Edits to a minibinder against a MarR family regulator

The starting design was a 63-residue minibinder that rested mainly through its second and third helices on a MarR family DNA-binding transcriptional regulator from Streptomyces netropsis.

Target sequence: MTTTATTAPANPDNTAVATQPIGYWSTATSKTVLQYIQSAMARLDITQPHWWVINHVNDSDEGLTRDELRVRLGVFVDNGQEMVGRAADGLLARGWLTADATGRLRLTDTGQEARGLIKERVDGLRAEIHEGIPDEEYVIALSVLQRMIRNVEAKAAQA

Starting binder sequence: MSSPLIKMFQKEMEEALEDNSSDSTVIAIIRYFAAESPDGEEPVELMDIGHDFWFELQRRKRR

Computed backbone of the complex, before any changes:
């Protein structure tokens, strides 16, 4: 039997929190935040494949064909080549994309405006998620997670 | 300049190569890093890195 005495924190108010499991809270945070973002996108009548297509086309100097988008983005979601293709088709039908003679897709003026509004909402989601959390606390939280990963990786390498 | 997130992603990709990981394992890693941005940030850079790595692995298997 090995019982390791937990070192008491310097501040008693933190004792109960320090014993709580990181795995639950990290998983719960990821699930809660992702679901919030996905719901907000749904209210904008888009899905993640729509957003990926919009942003990759916007970032491309020459535009991208429907097939290039399906190949580049299809790995990121189940049934992804069909889902990405349907997203591109929907954006064409909305008039947010246009195709040139070689099939390269680009954002229209309407698509650029829509992208701007969606980006503004998505940036606002970050502010909502971070509300009341100073940047220095957020940096500490991420640094702690990264240090735990490094500790585990170091121990695993010794095995 | 590489962010800590990009460095972690590149490290995970290199480890997957060294371990001869399955396609489903590589896809899971790529999806975790590139497609799940909890702060609403555009993931184009991460997705491009993941896509390029995925297709390099597929090309390596078929040479």
């Amino acid at each position: 039997m090995t019982t390791t005495a937990t070192t008491a924190p310097a501040n008693p108010d933190n004792t109960a929190v320090a014993t709580q499991p990181i795995g639950y809270w990290s998983t719960a945070t990821s699930k809660t935040v992702l679901q919030y973002i996905q719901s907000a996108m749904a209210r904008l009548d888009i899905t993640q494949p729509h957003w990926w297509v919009i942003n990759h086309v916007n970032d491309s100097d020459e535009g991208l064909t429907r097939d290039e988008l399906r190949v580049r983005l299809g790995v990121f979601v189940d049934n992804g080549q069909e889902m990405v293709g349907r997203a591109a088709d929907g954006l064409l039908a909305r008039g947010w994309l246009t195709a040139d003679a070689t099939g390269r897709l680009r954002l229209t003026d309407t698509g650029q405006e829509a992208r701007g509004l969606i980006k503004e909402r998505v940036d606002g989601l970050r502010a909502e998620i971070h509300e009341g959390i100073p940047d220095e606390e957020y940096v500490i939280a991420l640094s702690v997670l990264q240090r735990m990963i490094r500790n585990v990786e170091a121990k695993a390498a010794q095995a | 300049m590489s962010s800590p997130l990009i460095k972690m992603f590149q490290k995970e990709m290199e480890e997957a190569l060294e371990d001869n990981s399955s396609d489903s394992t590589v896809i899971a890693i790529i999806r975790y890093f590139a497609a799940e941005s909890p702060d609403g940030e555009e993931p184009v850079e991460l997705m491009d890195i993941g896509h390029d790595f995925w297709f390099e692995l597929q090309r390596r298997k078929r040479r």

From the binder's second helix, Ile30, Arg31 and Ala34 gathered around target Phe76. The third helix ran across target Trp52, Asn55, His56 and Asp59 and reached Val71, Arg72 and Val75. All structures and outcomes here were computed, and no affinity was measured. Each trial was built on the running best and compared with it, and every edit was to the binder.

Trial 1 put lysine in place of Arg31 and tyrosine in place of Phe55. Arg31 had hydrogen-bonded to the target backbone from Val75 to Val77 and formed a salt bridge with Asp78, while Phe55 had touched target Val71. The design ranked about the same, and neither edit was kept. Lys31 only grazed target Phe76, Tyr55 had no lasting partner, and the pose shifted. These losses do not explain the unchanged ranking.

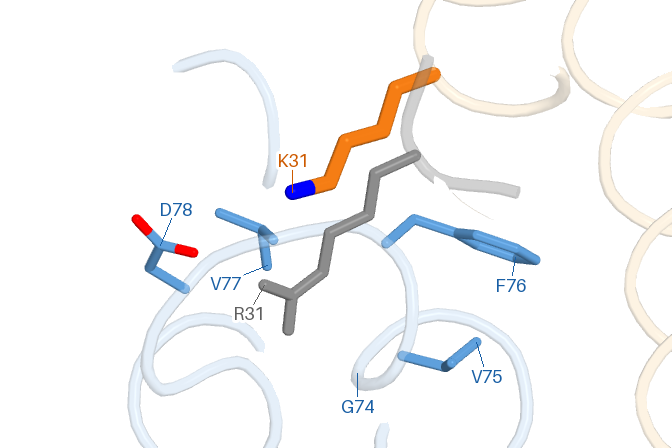
Lysine in place of Arg31 near target Val75 to Asp78, with the old side chain gray, the new one orange and target residues blue. Here and below, any dashes link polar atoms that lie close in one sampled model; the text goes by what most predictions agree on, which may be fewer bonds.

Trial 2 introduced leucine in place of Pro38, a loop residue that skimmed target Ile37, and arginine in place of His51, which lay against target Arg72. The pair ranked better and became the running best. Leu38 reached target Ile37, Val122, Leu125 and Arg126, a largely nonpolar patch suited to leucine. Arg51 hydrogen-bonded to the backbone of target Arg72, despite their like charges, and lay along Val75 and Phe76. Either edit could have supplied the gain.

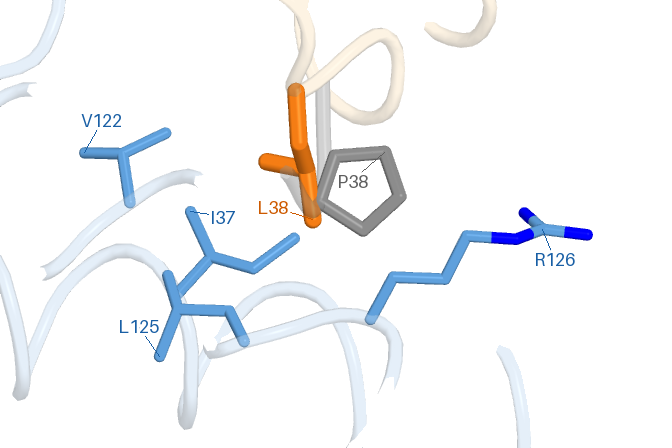
Leucine in place of Pro38 near target Ile37, Val122, Leu125 and Arg126, with the old binder laid onto the new pose.

Trial 3 tested phenylalanine in place of Met47, which sat on the third helix among target Trp52, His56 and Phe76. It ranked far worse, and no reliable pose emerged. A rigid ring may fit between these aromatic residues less readily than flexible methionine.

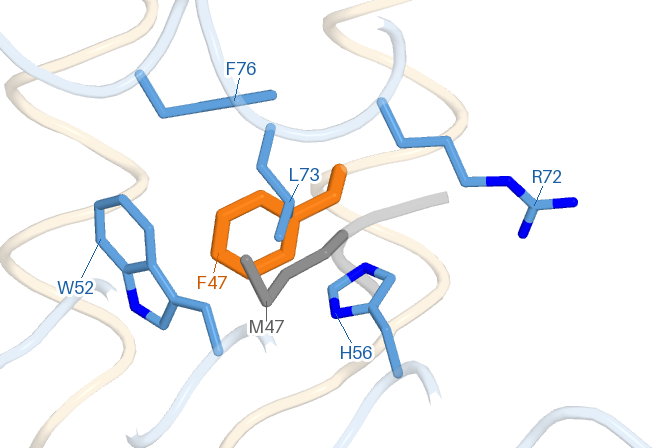
Phenylalanine in place of Met47, with target Trp52, His56 and Phe76.

Trial 4 placed arginine in place of Ala34, whose methyl group met target Phe76. Predicted binding was far weaker, and the binder could not be positioned with confidence. A long, charged side chain probably had no room in this close nonpolar contact.

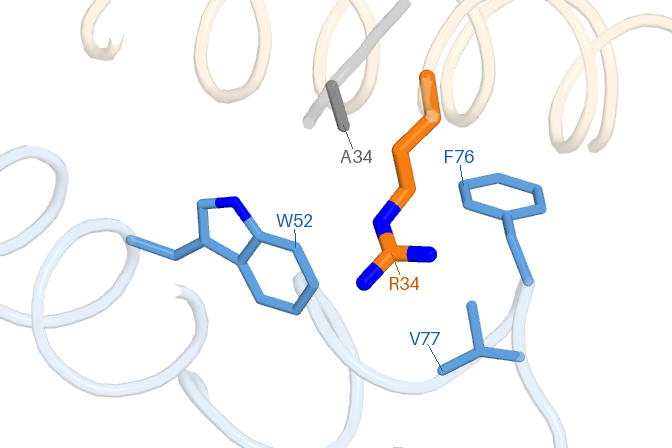
Arginine in place of Ala34, with target Trp52, Phe76 and Val77.

Trial 5 used aspartate in place of Glu41, a third-helix residue without a regular target partner. The design was predicted to bind more tightly and became the running best. Asp41 formed a salt bridge with target Arg115. Since the charge was unchanged, the shorter side chain probably positioned it better.

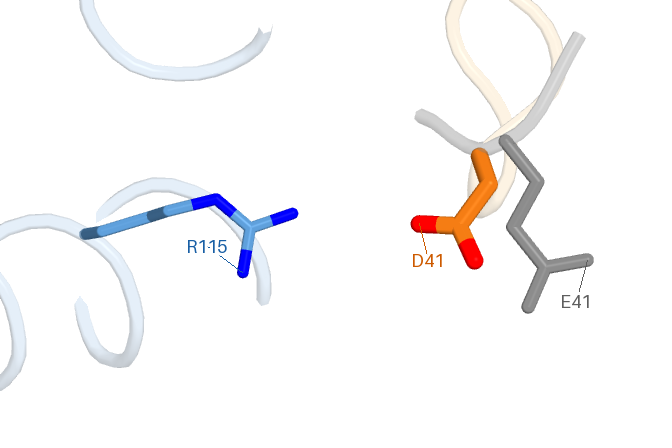
Aspartate in place of Glu41, with target Arg115.

Trial 6 tried phenylalanine in place of Met47 on this background, where methionine still touched target Trp52, His56 and Phe76. It ranked worse. The ring kept those neighbors and added Leu73, but binder Asp48 lost its salt bridge with target Arg72, suggesting that the bulk disturbed the nearby fit.

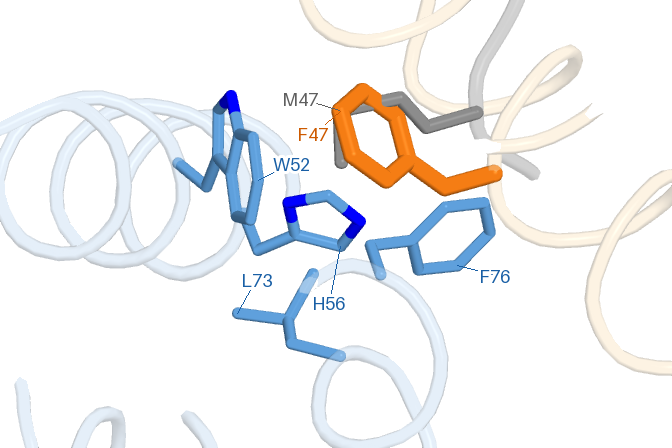
Phenylalanine in place of Met47, with target Trp52, His56, Leu73 and Phe76.

Trial 7 had isoleucine in place of Ala34, beside target Phe76. The ranking was far worse, with no dependable placement of the binder. Because a nonpolar residue fared as poorly as arginine, size seemed the likelier problem than charge.

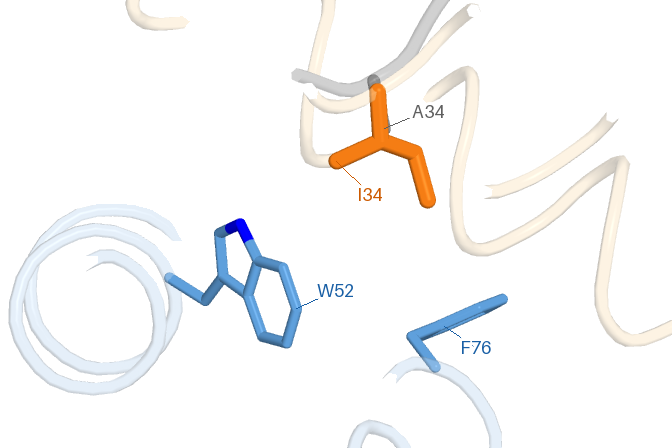
Isoleucine in place of Ala34, with target Trp52 and Phe76.

Trial 8 put alanine in place of Gly50, a third-helix residue that did not consistently touch the target. It was predicted to bind far more weakly. Ala50 found no partner either, but binder Ala34 and Arg51 lost target Phe76, and Leu38 lost Val122. The added methyl may have altered how the helices sat, although no direct contact explained the drop.

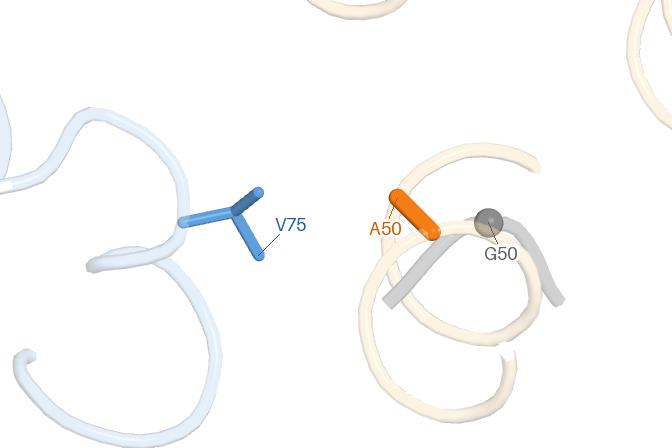
Alanine in place of Gly50, with target Val75.

Trial 9 tested alanine in place of Leu38, which covered target Ile37, Val122 and Leu125. This design ranked worse. Ala38 made a backbone hydrogen bond to target Trp51 but left the nonpolar patch uncovered, supporting a contribution from leucine to the gain in trial 2.

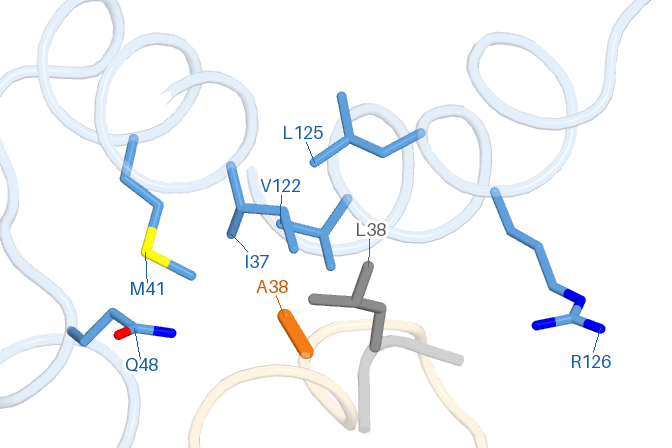
Alanine in place of Leu38, with target Ile37, Val122 and Leu125.

Trial 10 combined glutamine in place of Arg31, which gripped the target from Val75 to Asp78, with phenylalanine in place of Met47, amid target Trp52, His56 and Phe76. The combination ranked far worse. Gln31 made only a hydrogen bond to the Phe76 backbone, and Phe47 traded His56 for Leu73. Both the Asp78 and Arg72 salt bridges disappeared. The drop exceeded that in trial 6, so losing arginine probably added to the cost.

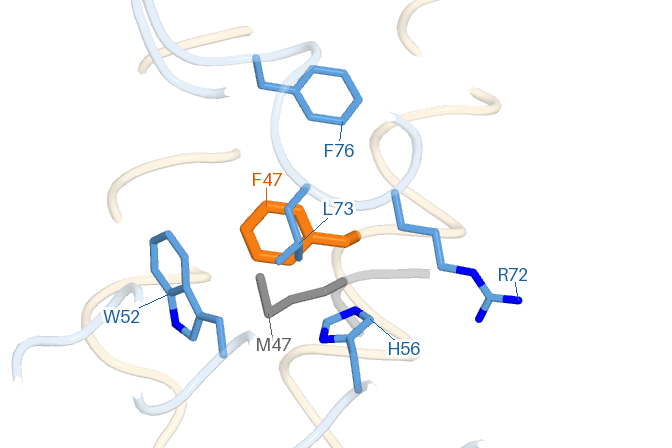
Phenylalanine in place of Met47, with target Trp52, His56, Arg72, Leu73 and Phe76.

Trial 11 paired valine in place of Ala34, next to target Phe76, with leucine in place of Val44, which touched target Asn55, His56 and Asp59. Weaker binding was predicted. Val34 added target Trp52, Leu44 lost Asn55, and binder Asp48 no longer paired with target Arg72. Either larger side chain may have nudged the binder out of position.

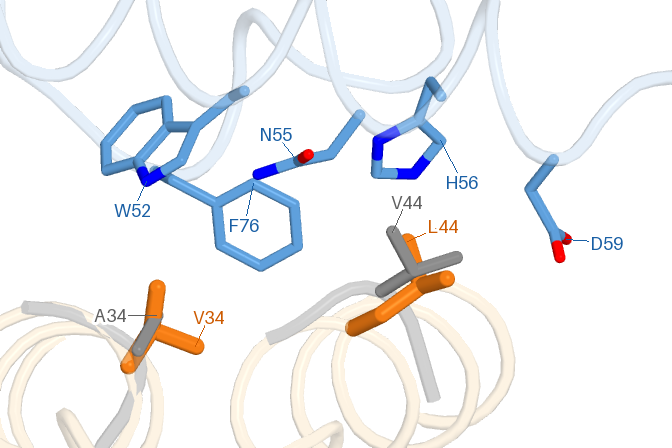
Valine in place of Ala34 and leucine in place of Val44, with target Trp52, Asn55, His56, Asp59 and Phe76.

Trial 12 introduced alanine in place of Lys11, a first-helix residue that by then had no stable target contact, and phenylalanine in place of Met47, in the target's aromatic cluster. The design ranked far worse. Ala11 remained unengaged, and Phe47 again added target Leu73. The contacts did not explain why this fared worse than Phe47 alone.

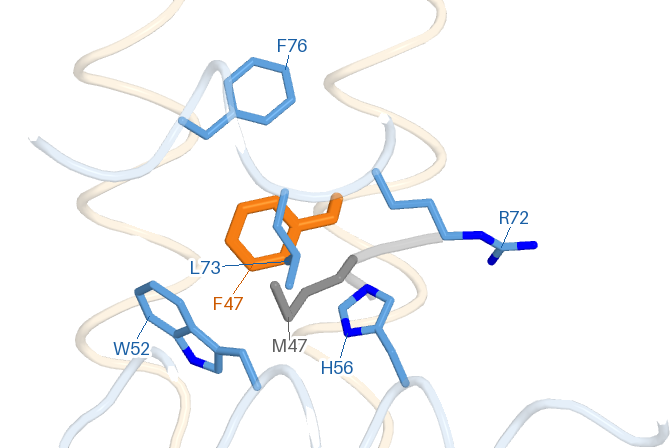
Phenylalanine in place of Met47, with target Trp52, His56, Leu73 and Phe76.

Trial 13 used glutamate in place of Arg31 and glycine in place of Asp48, residues that formed salt bridges with target Asp78 and Arg72, respectively. Binding was predicted to be far weaker, and the pose was uncertain. Glutamate could repel Asp78, while glycine would remove a charge and might loosen the helix, but their effects could not be separated.

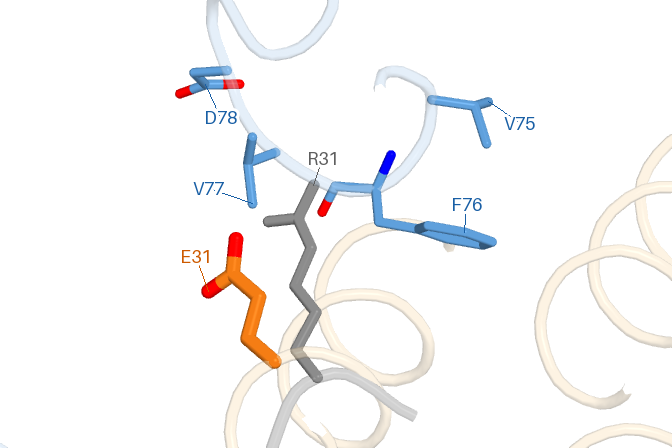
Glutamate in place of Arg31, with target Val75 to Asp78.

Trial 14 put isoleucine in place of Ala35, whose backbone hydrogen-bonded to target Gln48, and alanine in place of Phe55, which lay over target Val71 and Val75. The pair ranked worse. Ile35 touched target Leu34 and Gln48 without that hydrogen bond, Ala55 fell short of the valines, and binder Leu38 lost target Val122. Any of these losses could have mattered.

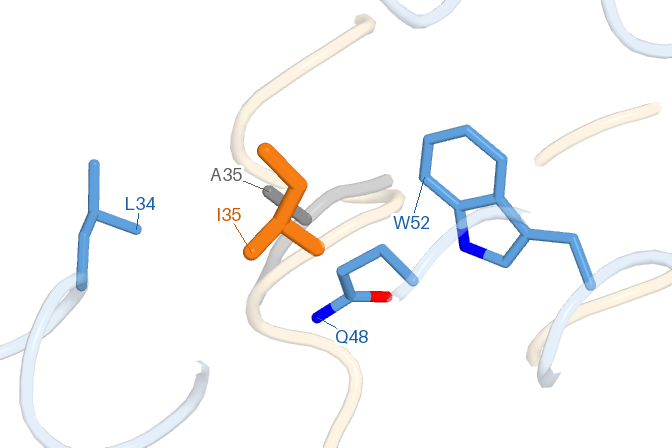
Isoleucine in place of Ala35, with target Leu34, Gln48 and Trp52.

Trial 15 isolated lysine in place of Arg31, which bonded to target Asp78 and the backbone of Val75 and Val77. It ranked far worse. Lys31 merely rested against target Phe76, while binder Ala34 lost Phe76 and Ala35 lost Gln48. Arginine's broad, hydrogen-bonding tip seemed to matter beyond its charge, at least here. Lysine had been tolerated in trial 1, with a different background and a shifted pose.

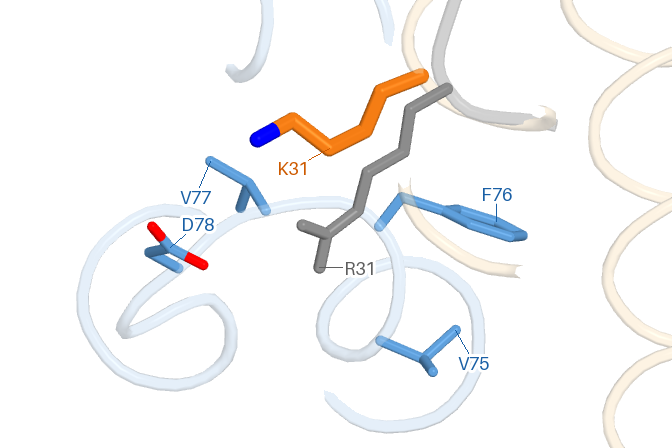
Lysine in place of Arg31, with target Val75 to Asp78.

Trial 16 tested leucine in place of Pro43, which lay early in the third helix without a settled target contact. The design ranked better and became the running best. Leu43 met target Trp52, the backbone of binder Leu38 hydrogen-bonded to target Trp51, and binder Asp39 formed a salt bridge with target Lys119. Leucine probably helped by covering the tryptophan ring, and removing proline may have let the adjoining loop settle.

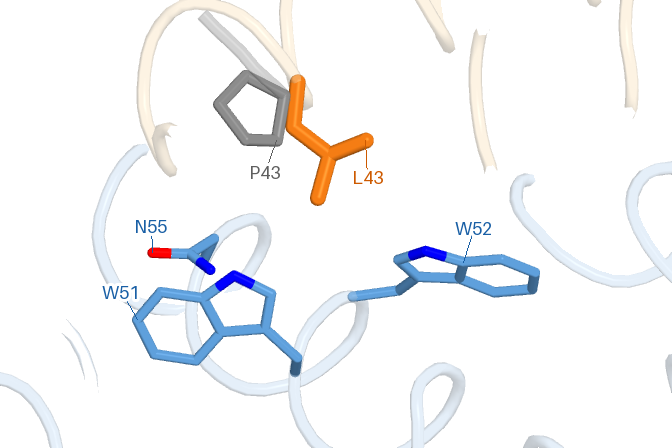
Leucine in place of Pro43, with target Trp51, Trp52 and Asn55.

Trial 17 returned to phenylalanine in place of Met47, still bordered by target Trp52, His56 and Phe76. The design was predicted to bind more weakly. Phe47 added target Leu73, but binder Ala34 moved from Phe76 to Trp52, Arg31 switched its backbone partner from Val75 to Phe76, and Glu36 lost target Leu34. The ring appeared to displace the second helix.

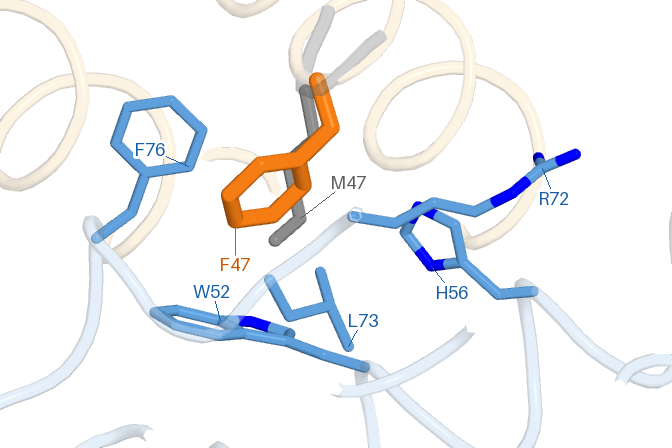
Phenylalanine in place of Met47, with target Trp52, His56, Leu73 and Phe76.

Trial 18 joined phenylalanine in place of Met47, in that same cluster, with glutamine in place of Arg63, the binder's unengaged terminal residue. It ranked worse. Gln63 gained no partner, and the second helix rearranged much as in trial 17, pointing to Phe47 as the likely cause.

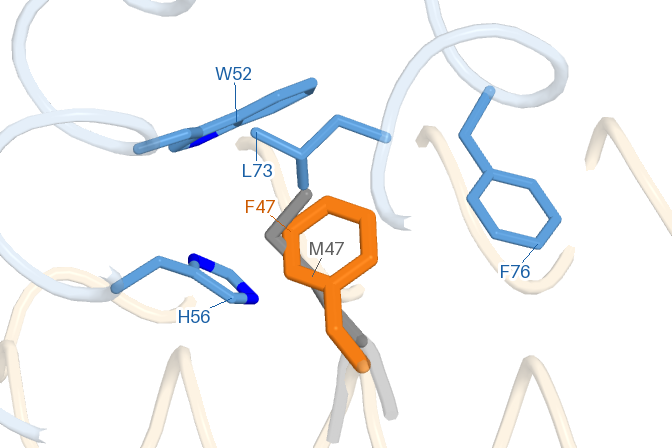
Phenylalanine in place of Met47, with target Trp52, His56, Leu73 and Phe76.

The best design overall came from trial 16 and carried Leu38, Asp41, Leu43 and Arg51. It ranked far better than the starting design, and its interface was predicted with confidence.

Final binder sequence: MSSPLIKMFQKEMEEALEDNSSDSTVIAIIRYFAAESLDGDELVELMDIGRDFWFELQRRKRR

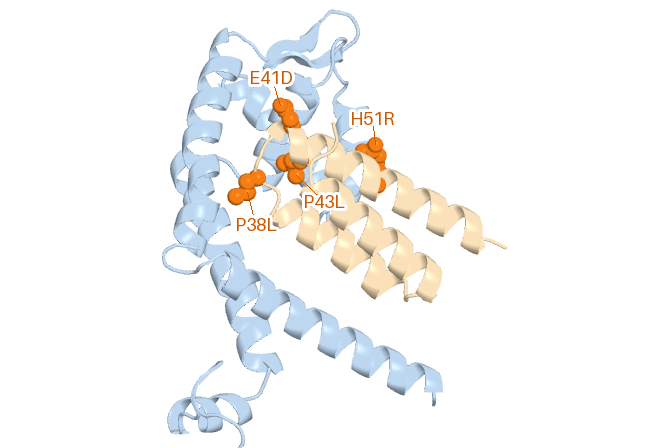
The whole final complex, with the target pale blue, the binder pale orange and side chains that differ from the start as orange spheres.

The predictions favored a close fit around target Trp52, His56 and Phe76, with flexible methionine at binder position 47, small alanine at 34 and glycine at 50. They favored leucine at 38 for the nonpolar patch around target Ile37 and Leu125, and at 43 for Trp52. Arginine at 31 suited target Asp78 and the neighboring backbone, and aspartate at 41 suited target Arg115. Binder Arg51, Val44 and Phe55 also lined the interface, although none was tested alone. The predictions argued against phenylalanine at 47, added bulk at 34 or 50, trimming Leu38 and replacing Arg31, even with another positively charged side chain.